The starting design is an antibody Fv that sits across two helices and the neighbouring strands of a RimI-like ribosomal protein S18 acetylase from Actinomycetes. All structures and outcomes here come from computation, and no affinity has been measured.

Target: MQRIRPLTATDLETPTFLALLREAAGQSDAELKRLIAEALPRLENTGIVQDGEVLAFVSFSSDAAGTTIEYLAVDESQRGRNLGTALIRHVCERYPSLPVVAETDDDAVGFYRRLGFDVSPAPTDARWPDRRRYRCVLPALSEG

Starting design: VH: EVQLVESGGGLIQPGGSLRLSCVVSGFLFDFHNMSWIRQAPGKGLEWVSVITFVDKVNYADSVKGRFTISRDSSQNTLYLQMNSLRAEDTAVYYCAREDGPFSAWGQGTLVTVSS VL: DIQMTQSPSPLSASVGDRVTITCQASQDIGKFLNWYQQKPGKAPKLLIHDATNLHAGVPSRFSGSGSGTDFTFTISSLQPEDIATYYCQQDWNRRVTFGGGTKVEIK

Predicted starting complex, target first:
Amino acid sequence: MQRIRPLTATDLETPTFLALLREAAGQSDAELKRLIAEALPRLENTGIVQDGEVLAFVSFSSDAAGTTIEYLAVDESQRGRNLGTALIRHVCERYPSLPVVAETDDDAVGFYRRLGFDVSPAPTDARWPDRRRYRCVLPALSEG
Amino acid sequence: EVQLVESGGGLIQPGGSLRLSCVVSGFLFDFHNMSWIRQAPGKGLEWVSVITFVDKVNYADSVKGRFTISRDSSQNTLYLQMNSLRAEDTAVYYCAREDGPFSAWGQGTLVTVSS
Amino acid sequence: DIQMTQSPSPLSASVGDRVTITCQASQDIGKFLNWYQQKPGKAPKLLIHDATNLHAGVPSRFSGSGSGTDFTFTISSLQPEDIATYYCQQDWNRRVTFGGGTKVEIK
């Protein structure tokens, strides 16, 4: 049975989560350990979990300007099952008065655009200087 | 498997109102953007309206203020409320599931606006 | 709104001919361009998505290419069942727009 829920410290240590984080962050295993220890605890980390395995997750934070998606990944075997859409819906419903913002690349921009995010060019990310970047914004659910 | 079935079309006088329905099955309705697309007799395709998976809506300028898209997830039904109908609204109205492209279409329902 | 311009319209060709239809967007839309086939009295049917990707079950004689503002749809060898009107459509943003259509007829 699949469940959308906050990820626990135990979930963040599983091999399936590590594979998803590697996909989302594109960094070495040493850096992934640092992300789990230092960055992810400052974020809200929500996953779709089945039988103890993390099938998809989103990491996000919110401030007065909006909700920012930092990481989003769906296990490749689970693609086409709407897991990414379910996670984005969760983010929208978590902070309904705030827009949702993501920055991404050519590989993922289609996902955000098809969900109705407004897409525009973004500055090059120093971590990946040769890749086109996009800013994706979904307006708040509530009109404030 | 995937099915979209429109209904509610018919003949109506200018200024009248009509509500179209589209009953869907074979997919998770709440997880998809849904659109209405119309085609006047002998003419091309024209997008009318979309409702996103988070119920944000958008409309073509030609129908804005007159048409309202909505959905009822408990009934797996998409709606198009059409008010202040005009002769130029005469068309076959299709509902379609949007997965980027419009990957699934109904067979359409004809709306004729004529005095 | 993003304008989509198709040409030619209409188009007459013989069975076995290579048929080419072009579509131009009024702005850069990346690869977010789809192609549909519509036979008389029927709903449109998706053939190609994201400029180049064949939809499941679509015969390999259909293909698409292009990015940015200029896109091409090709039928490598026209068959009698390919008589239809073909539409391009951009989904760069939620205010999607269609090309005017290209009616393909057999000479």

Binder residues are marked HC (heavy chain) or LC (light chain) and numbered sequentially along each chain; unmarked residues belong to the target. HC Phe31 and HC Phe53 rest on the helix bearing Thr85 and Arg89, while HC Lys56 lies along Pro139 to Leu141. LC Phe32 covers Val109 and Arg113 on the second helix, and LC Trp92 touches Val119. Salt bridges join LC Asp91 to Arg113 and LC Arg94 to Asp118.

## Variant 1: HC 99

Changing HC Asp99 to Thr is predicted to destabilize the complex. This CDR-H3 aspartate only grazes Arg114, and the variant cannot be placed with confidence. Lost attraction to the arginine may contribute, but so faint a contact explains little.

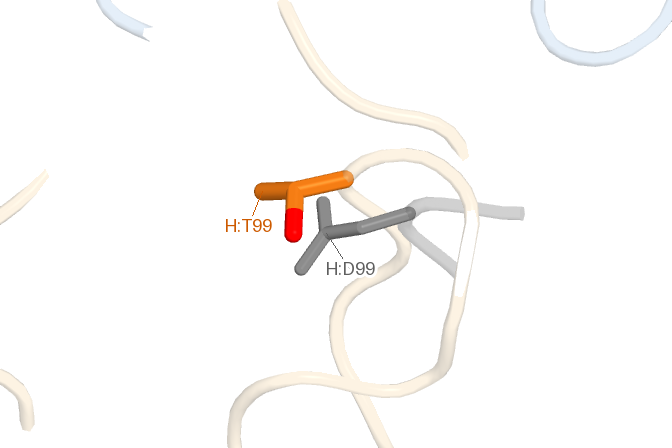
HC Asp99 to Thr, with the old side chain gray and the new one orange; target residues, blue in these close-ups, are too distant to appear. Only one of the repeated predictions is pictured each time, with dashes for its possible hydrogen bonds; the text follows the consensus of the predictions, so the two can differ.

## Variant 2: HC 56 and LC 32

HC Lys56 to Arg, combined with LC Phe32 to Asp, comes out behind in the prediction. The lysine lies against Pro139, Ala140 and Leu141, and the phenylalanine against Val109 and Arg113. No reliable pose emerges to show their replacements. Putting a charge beside a valine could be costly, although either edit may be responsible.

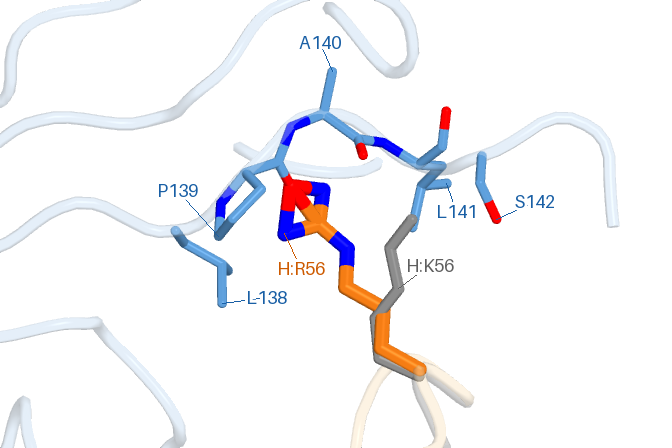
HC Lys56 to Arg beside target residues Leu138 to Ser142.

## Variant 3: LC 32 and LC 91

For LC Phe32 to Ile with LC Asp91 to Ala, the predicted effect is negative. Both original residues engage Arg113, one with an aromatic ring and the other through a salt bridge. The new side chains can supply neither, a plausible cost, though the pose is too uncertain to confirm it.

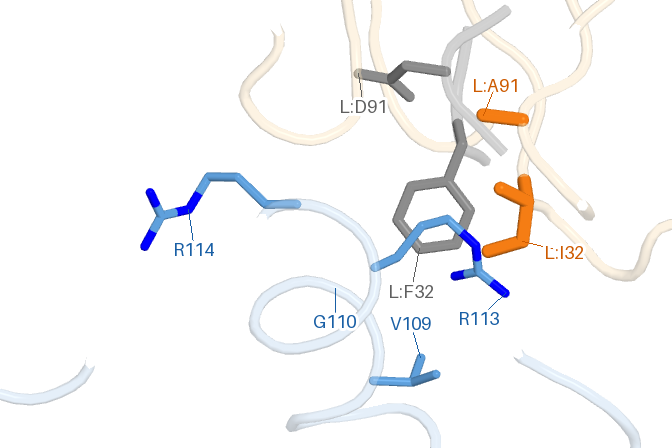
LC Phe32 to Ile and LC Asp91 to Ala near Val109, Gly110, Arg113 and Arg114.

## Variant 4: HC 54 and LC 93

HC Val54 to Ile together with LC Asn93 to Lys is predicted to stabilize the complex. In CDR-H2, the valine touches Arg89 and Cys92; the larger isoleucine keeps Cys92 and exchanges Arg89 for Leu138 and Leu141, good partners for a hydrocarbon side chain. LC Lys93 just brushes Val119, where the asparagine has no lasting contact. The leucine packing is the likelier explanation, but neither edit is tested alone. Both enter the current lead.

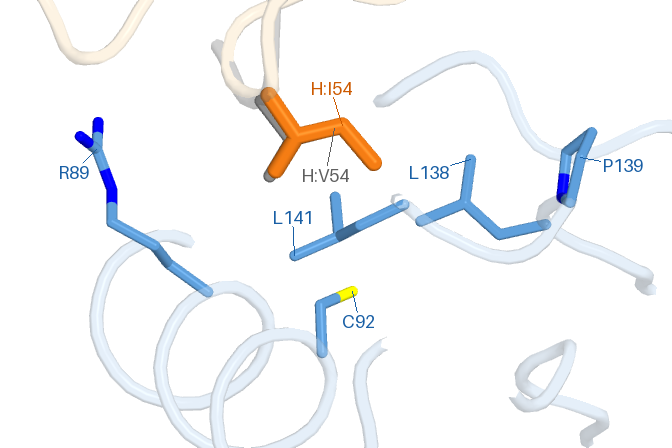
HC Val54 to Ile among Arg89, Cys92, Leu138, Pro139 and Leu141.

## Variant 5: HC 53 and HC 99

With HC Phe53 to Leu and HC Asp99 to Phe, the design falls far behind in the prediction. In the current lead, HC Phe53 nestles among Thr85, Ile88, Arg89 and Leu115, and HC Asp99 touches Arg81. The variant has no dependable pose. Leucine may fill the ring's site poorly, but the bulky addition in CDR-H3 could also matter.

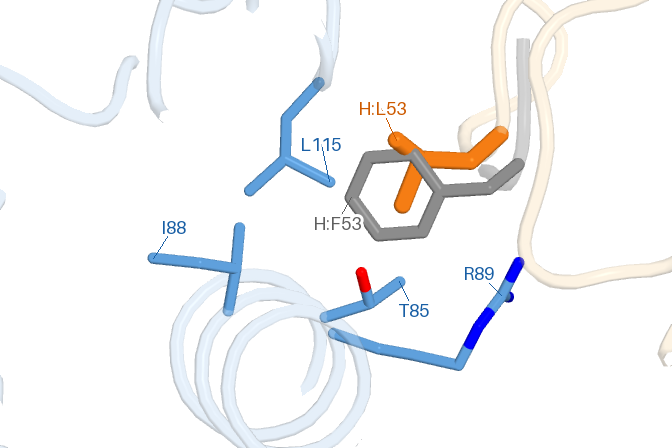
HC Phe53 to Leu facing Thr85, Ile88, Arg89 and Leu115.

## Variant 6: HC 53

HC Phe53 to Ile alone is predicted to destabilize the complex severely. The ring's contacts with both helices give way to an unresolved pose. Since isoleucine is also hydrophobic, the site appears to need the size or flat shape of phenylalanine.

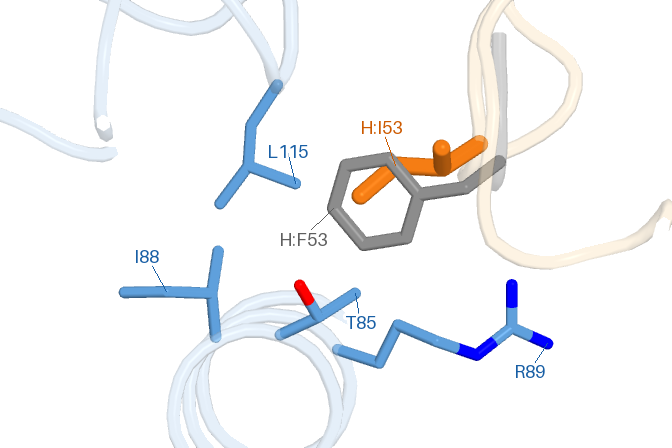
HC Phe53 to Ile, shown with Thr85, Ile88, Arg89 and Leu115.

## Variant 7: HC 52

The predicted effect of HC Thr52 to Trp is positive. Threonine makes no consistent contact from this CDR-H2 position, whereas the indole reaches Leu138 and Pro139. Covering this nonpolar surface seems to outweigh the loss of a contact between LC Trp92 and Tyr134. The tryptophan joins the current lead.

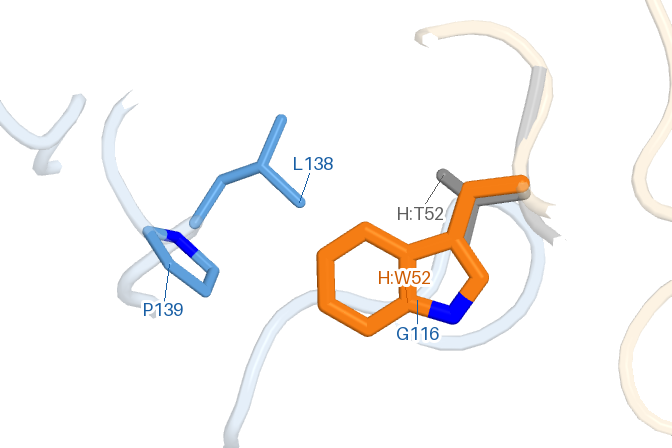
HC Thr52 to Trp near Gly116, Leu138 and Pro139.

## Variant 8: LC 91

LC Asp91 to Gln comes out behind in the prediction. The CDR-L3 aspartate packs and pairs its charge with Arg113, which the neutral glutamine hardly reaches. LC Trp92 regains Tyr134, apparently without making up the difference. This suggests that a short acidic side chain suits the position.

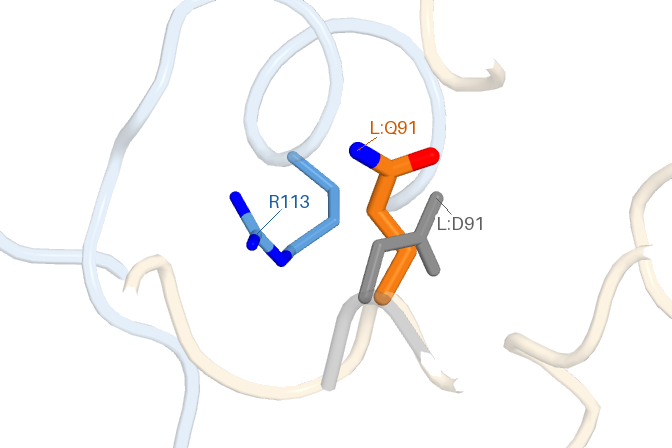
LC Asp91 to Gln opposite Arg113.

## Variant 9: LC 30

LC Gly30 to Ile is predicted to stabilize the complex. Glycine leaves this part of CDR-L1 without a steady partner, while isoleucine leans on Tyr134, and LC Trp92 also recovers its contact with that ring. The gain probably reflects better coverage of the tyrosine. This variant becomes the current lead.

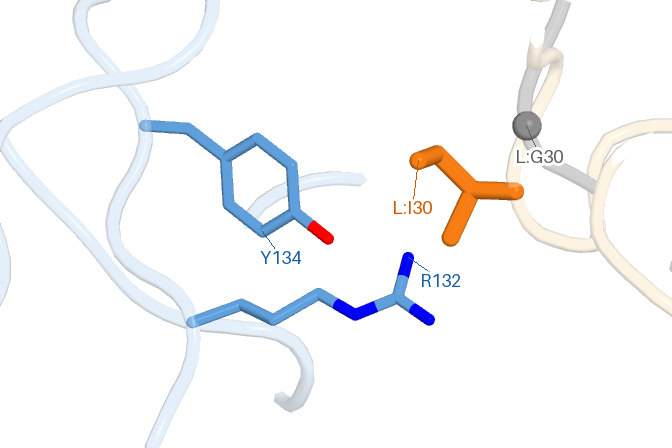
LC Gly30 to Ile beside Arg132 and Tyr134.

## Variant 10: HC 53

Applied to the current lead, HC Phe53 to Ile has a strongly negative predicted effect. Isoleucine retains Thr85, Leu115 and the hydrogen bond from its backbone to Arg89, but loses the ring's packing against Ile88 and Arg89. HC Phe31 also loses Thr85, and HC Ile54 loses Leu141, although HC Lys56 gains a hydrogen bond to the Pro139 backbone. The ring thus seems both to fill its site and to support its neighbours.

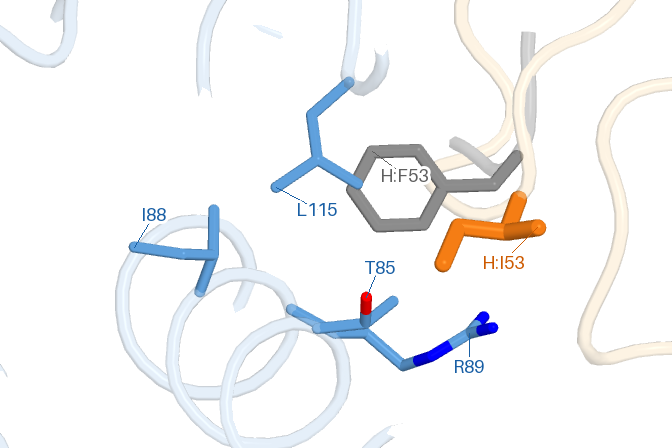
HC Phe53 to Ile at the site formed by Thr85, Ile88, Arg89 and Leu115.

## Variant 11: HC 30 and LC 30

HC Asp30 to Glu with LC Ile30 to Asn comes out ahead in the prediction. Either acidic residue in CDR-H1 bonds to Arg89 through its backbone, so little visibly changes there. LC Asn30 replaces packing on Tyr134 with hydrogen bonds to Tyr134 and Asp106. An amide may suit this partly polar edge better than a hydrocarbon, though its share of the gain is not isolated. Both edits are kept.

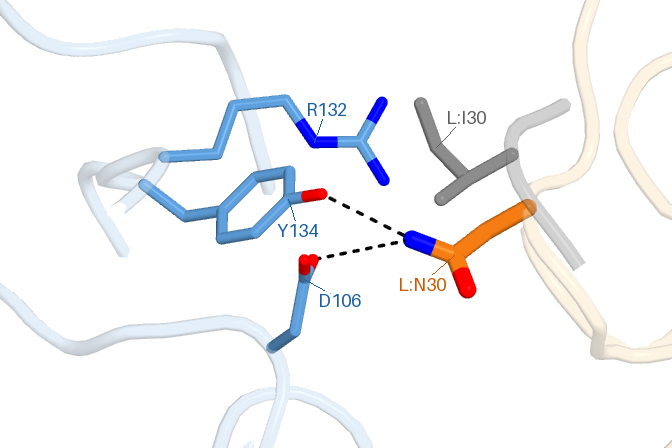
LC Ile30 to Asn with Asp106, Arg132 and Tyr134.

## Variant 12: HC 100 and LC 31

Pairing HC Gly100 to Asn with LC Lys31 to Tyr is predicted to destabilize the complex. The glycine only skims Arg113 and Arg114, while asparagine settles against Arg114. The tyrosine bonds to the Asp106 backbone, where lysine has no regular partner. Despite these additions, LC Trp92 loses Val109, which may count for more; the contacts do not settle the cause.

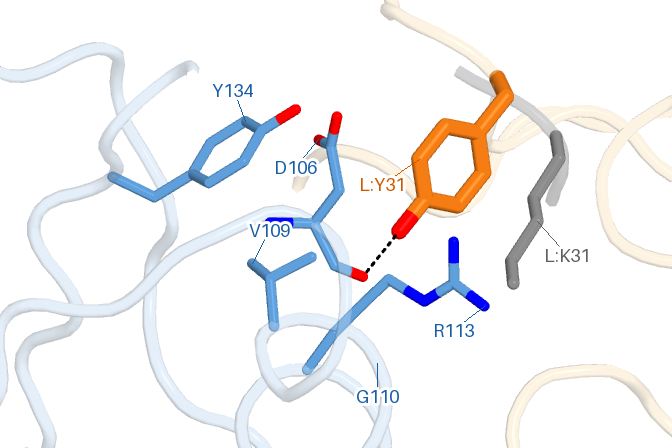
LC Lys31 to Tyr near Asp106, Val109, Gly110, Arg113 and Tyr134.

## Variant 13: LC 30 and LC 31

The predicted effect of LC Asn30 to Ile with LC Lys31 to Tyr is negative. The asparagine's hydrogen bonds give way to glancing contacts with Arg132 and Tyr134, and the new tyrosine only brushes Asp106 and Val109. HC Trp52 loses Leu115, and LC Trp92 again loses Val109. That last loss accompanies both variants with LC Tyr31, hinting that it disturbs nearby packing, although the missing hydrogen bonds could also explain the result.

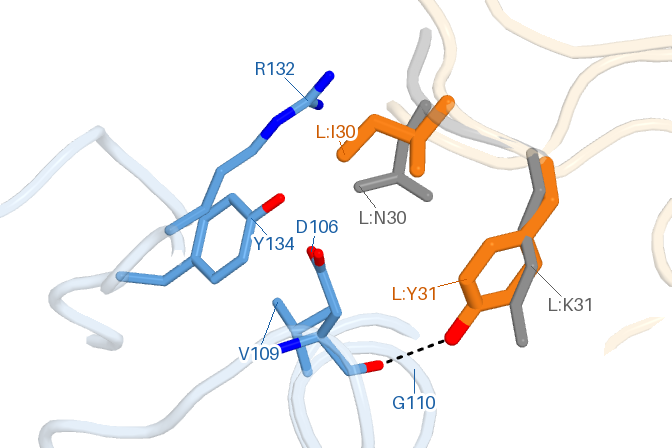
LC Asn30 to Ile and LC Lys31 to Tyr around Asp106, Val109, Arg132 and Tyr134.

## Variant 14: HC 56 and HC 100

HC Lys56 to Arg plus HC Gly100 to Asn comes out behind in the prediction. Lysine bonds to the backbone of Ala140 and Leu141; arginine shifts those bonds to Pro139 and Ala140, keeps the packing on Leu141 and adds some on Pro139. HC Asn100, like the glycine, scarcely meets Arg114. These modest changes offer no clear explanation.

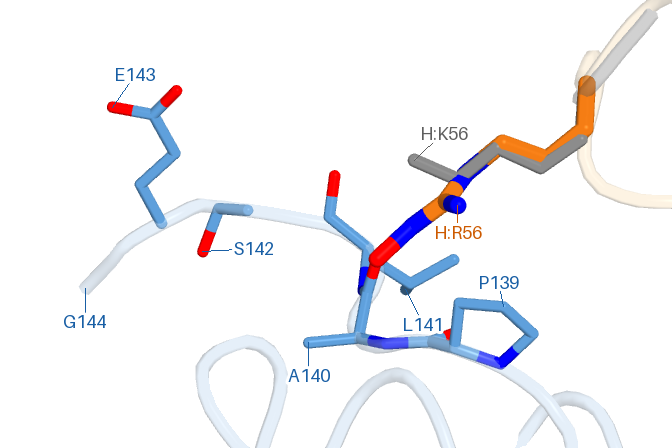
HC Lys56 to Arg along target residues Pro139 to Gly144.

## What the target wants from a binder

Variant 11 is the best design, far ahead of the start in the prediction and with a confidently modelled interface. It carries HC Asp30 to Glu, HC Thr52 to Trp, HC Val54 to Ile, LC Gly30 to Asn and LC Asn93 to Lys.

Final design: VH: EVQLVESGGGLIQPGGSLRLSCVVSGFLFEFHNMSWIRQAPGKGLEWVSVIWFIDKVNYADSVKGRFTISRDSSQNTLYLQMNSLRAEDTAVYYCAREDGPFSAWGQGTLVTVSS VL: DIQMTQSPSPLSASVGDRVTITCQASQDINKFLNWYQQKPGKAPKLLIHDATNLHAGVPSRFSGSGSGTDFTFTISSLQPEDIATYYCQQDWKRRVTFGGGTKVEIK

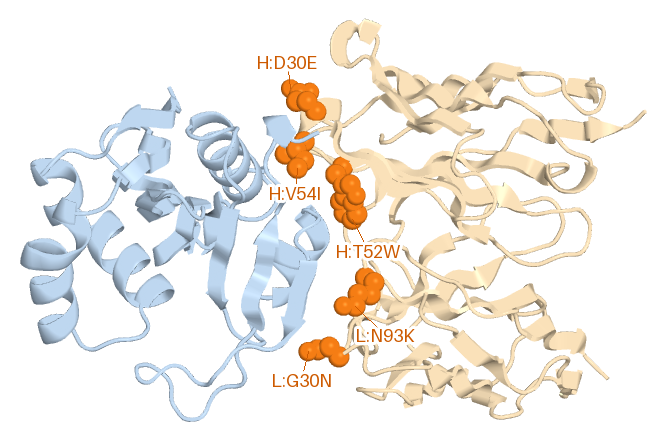
The final complex, with the target pale blue, the binder pale orange and side chains that differ from the start as orange spheres.

The predictions favor a nonpolar CDR-H2 centred on HC Phe53, whose ring fits among Thr85, Ile88, Arg89 and Leu115. Beside it they favor a large aromatic, HC Trp52, which ends up on Leu115 and Gly116, and, less certainly, HC Ile54 against Leu138 and Leu141. HC Phe31 and HC Lys56 flank this patch.

In the light chain, the favored design covers Val109 with LC Phe32 and LC Trp92, and offers a small hydrogen-bonding side chain, LC Asn30, to Asp106 and Tyr134. Complementary charges put LC Asp50 with Arg114 and LC Arg94 with Asp118. Aspartate is preferred at LC 91, although its final link to Arg113 runs through its backbone.

Above all, the predictions argue against an aliphatic replacement for HC Phe53, and also against neutralizing LC Asp91 or HC Asp99. Replacing LC Phe32, or introducing HC Arg56, HC Asn100 or LC Tyr31, is disfavored only in combinations, so those cautions are less firm.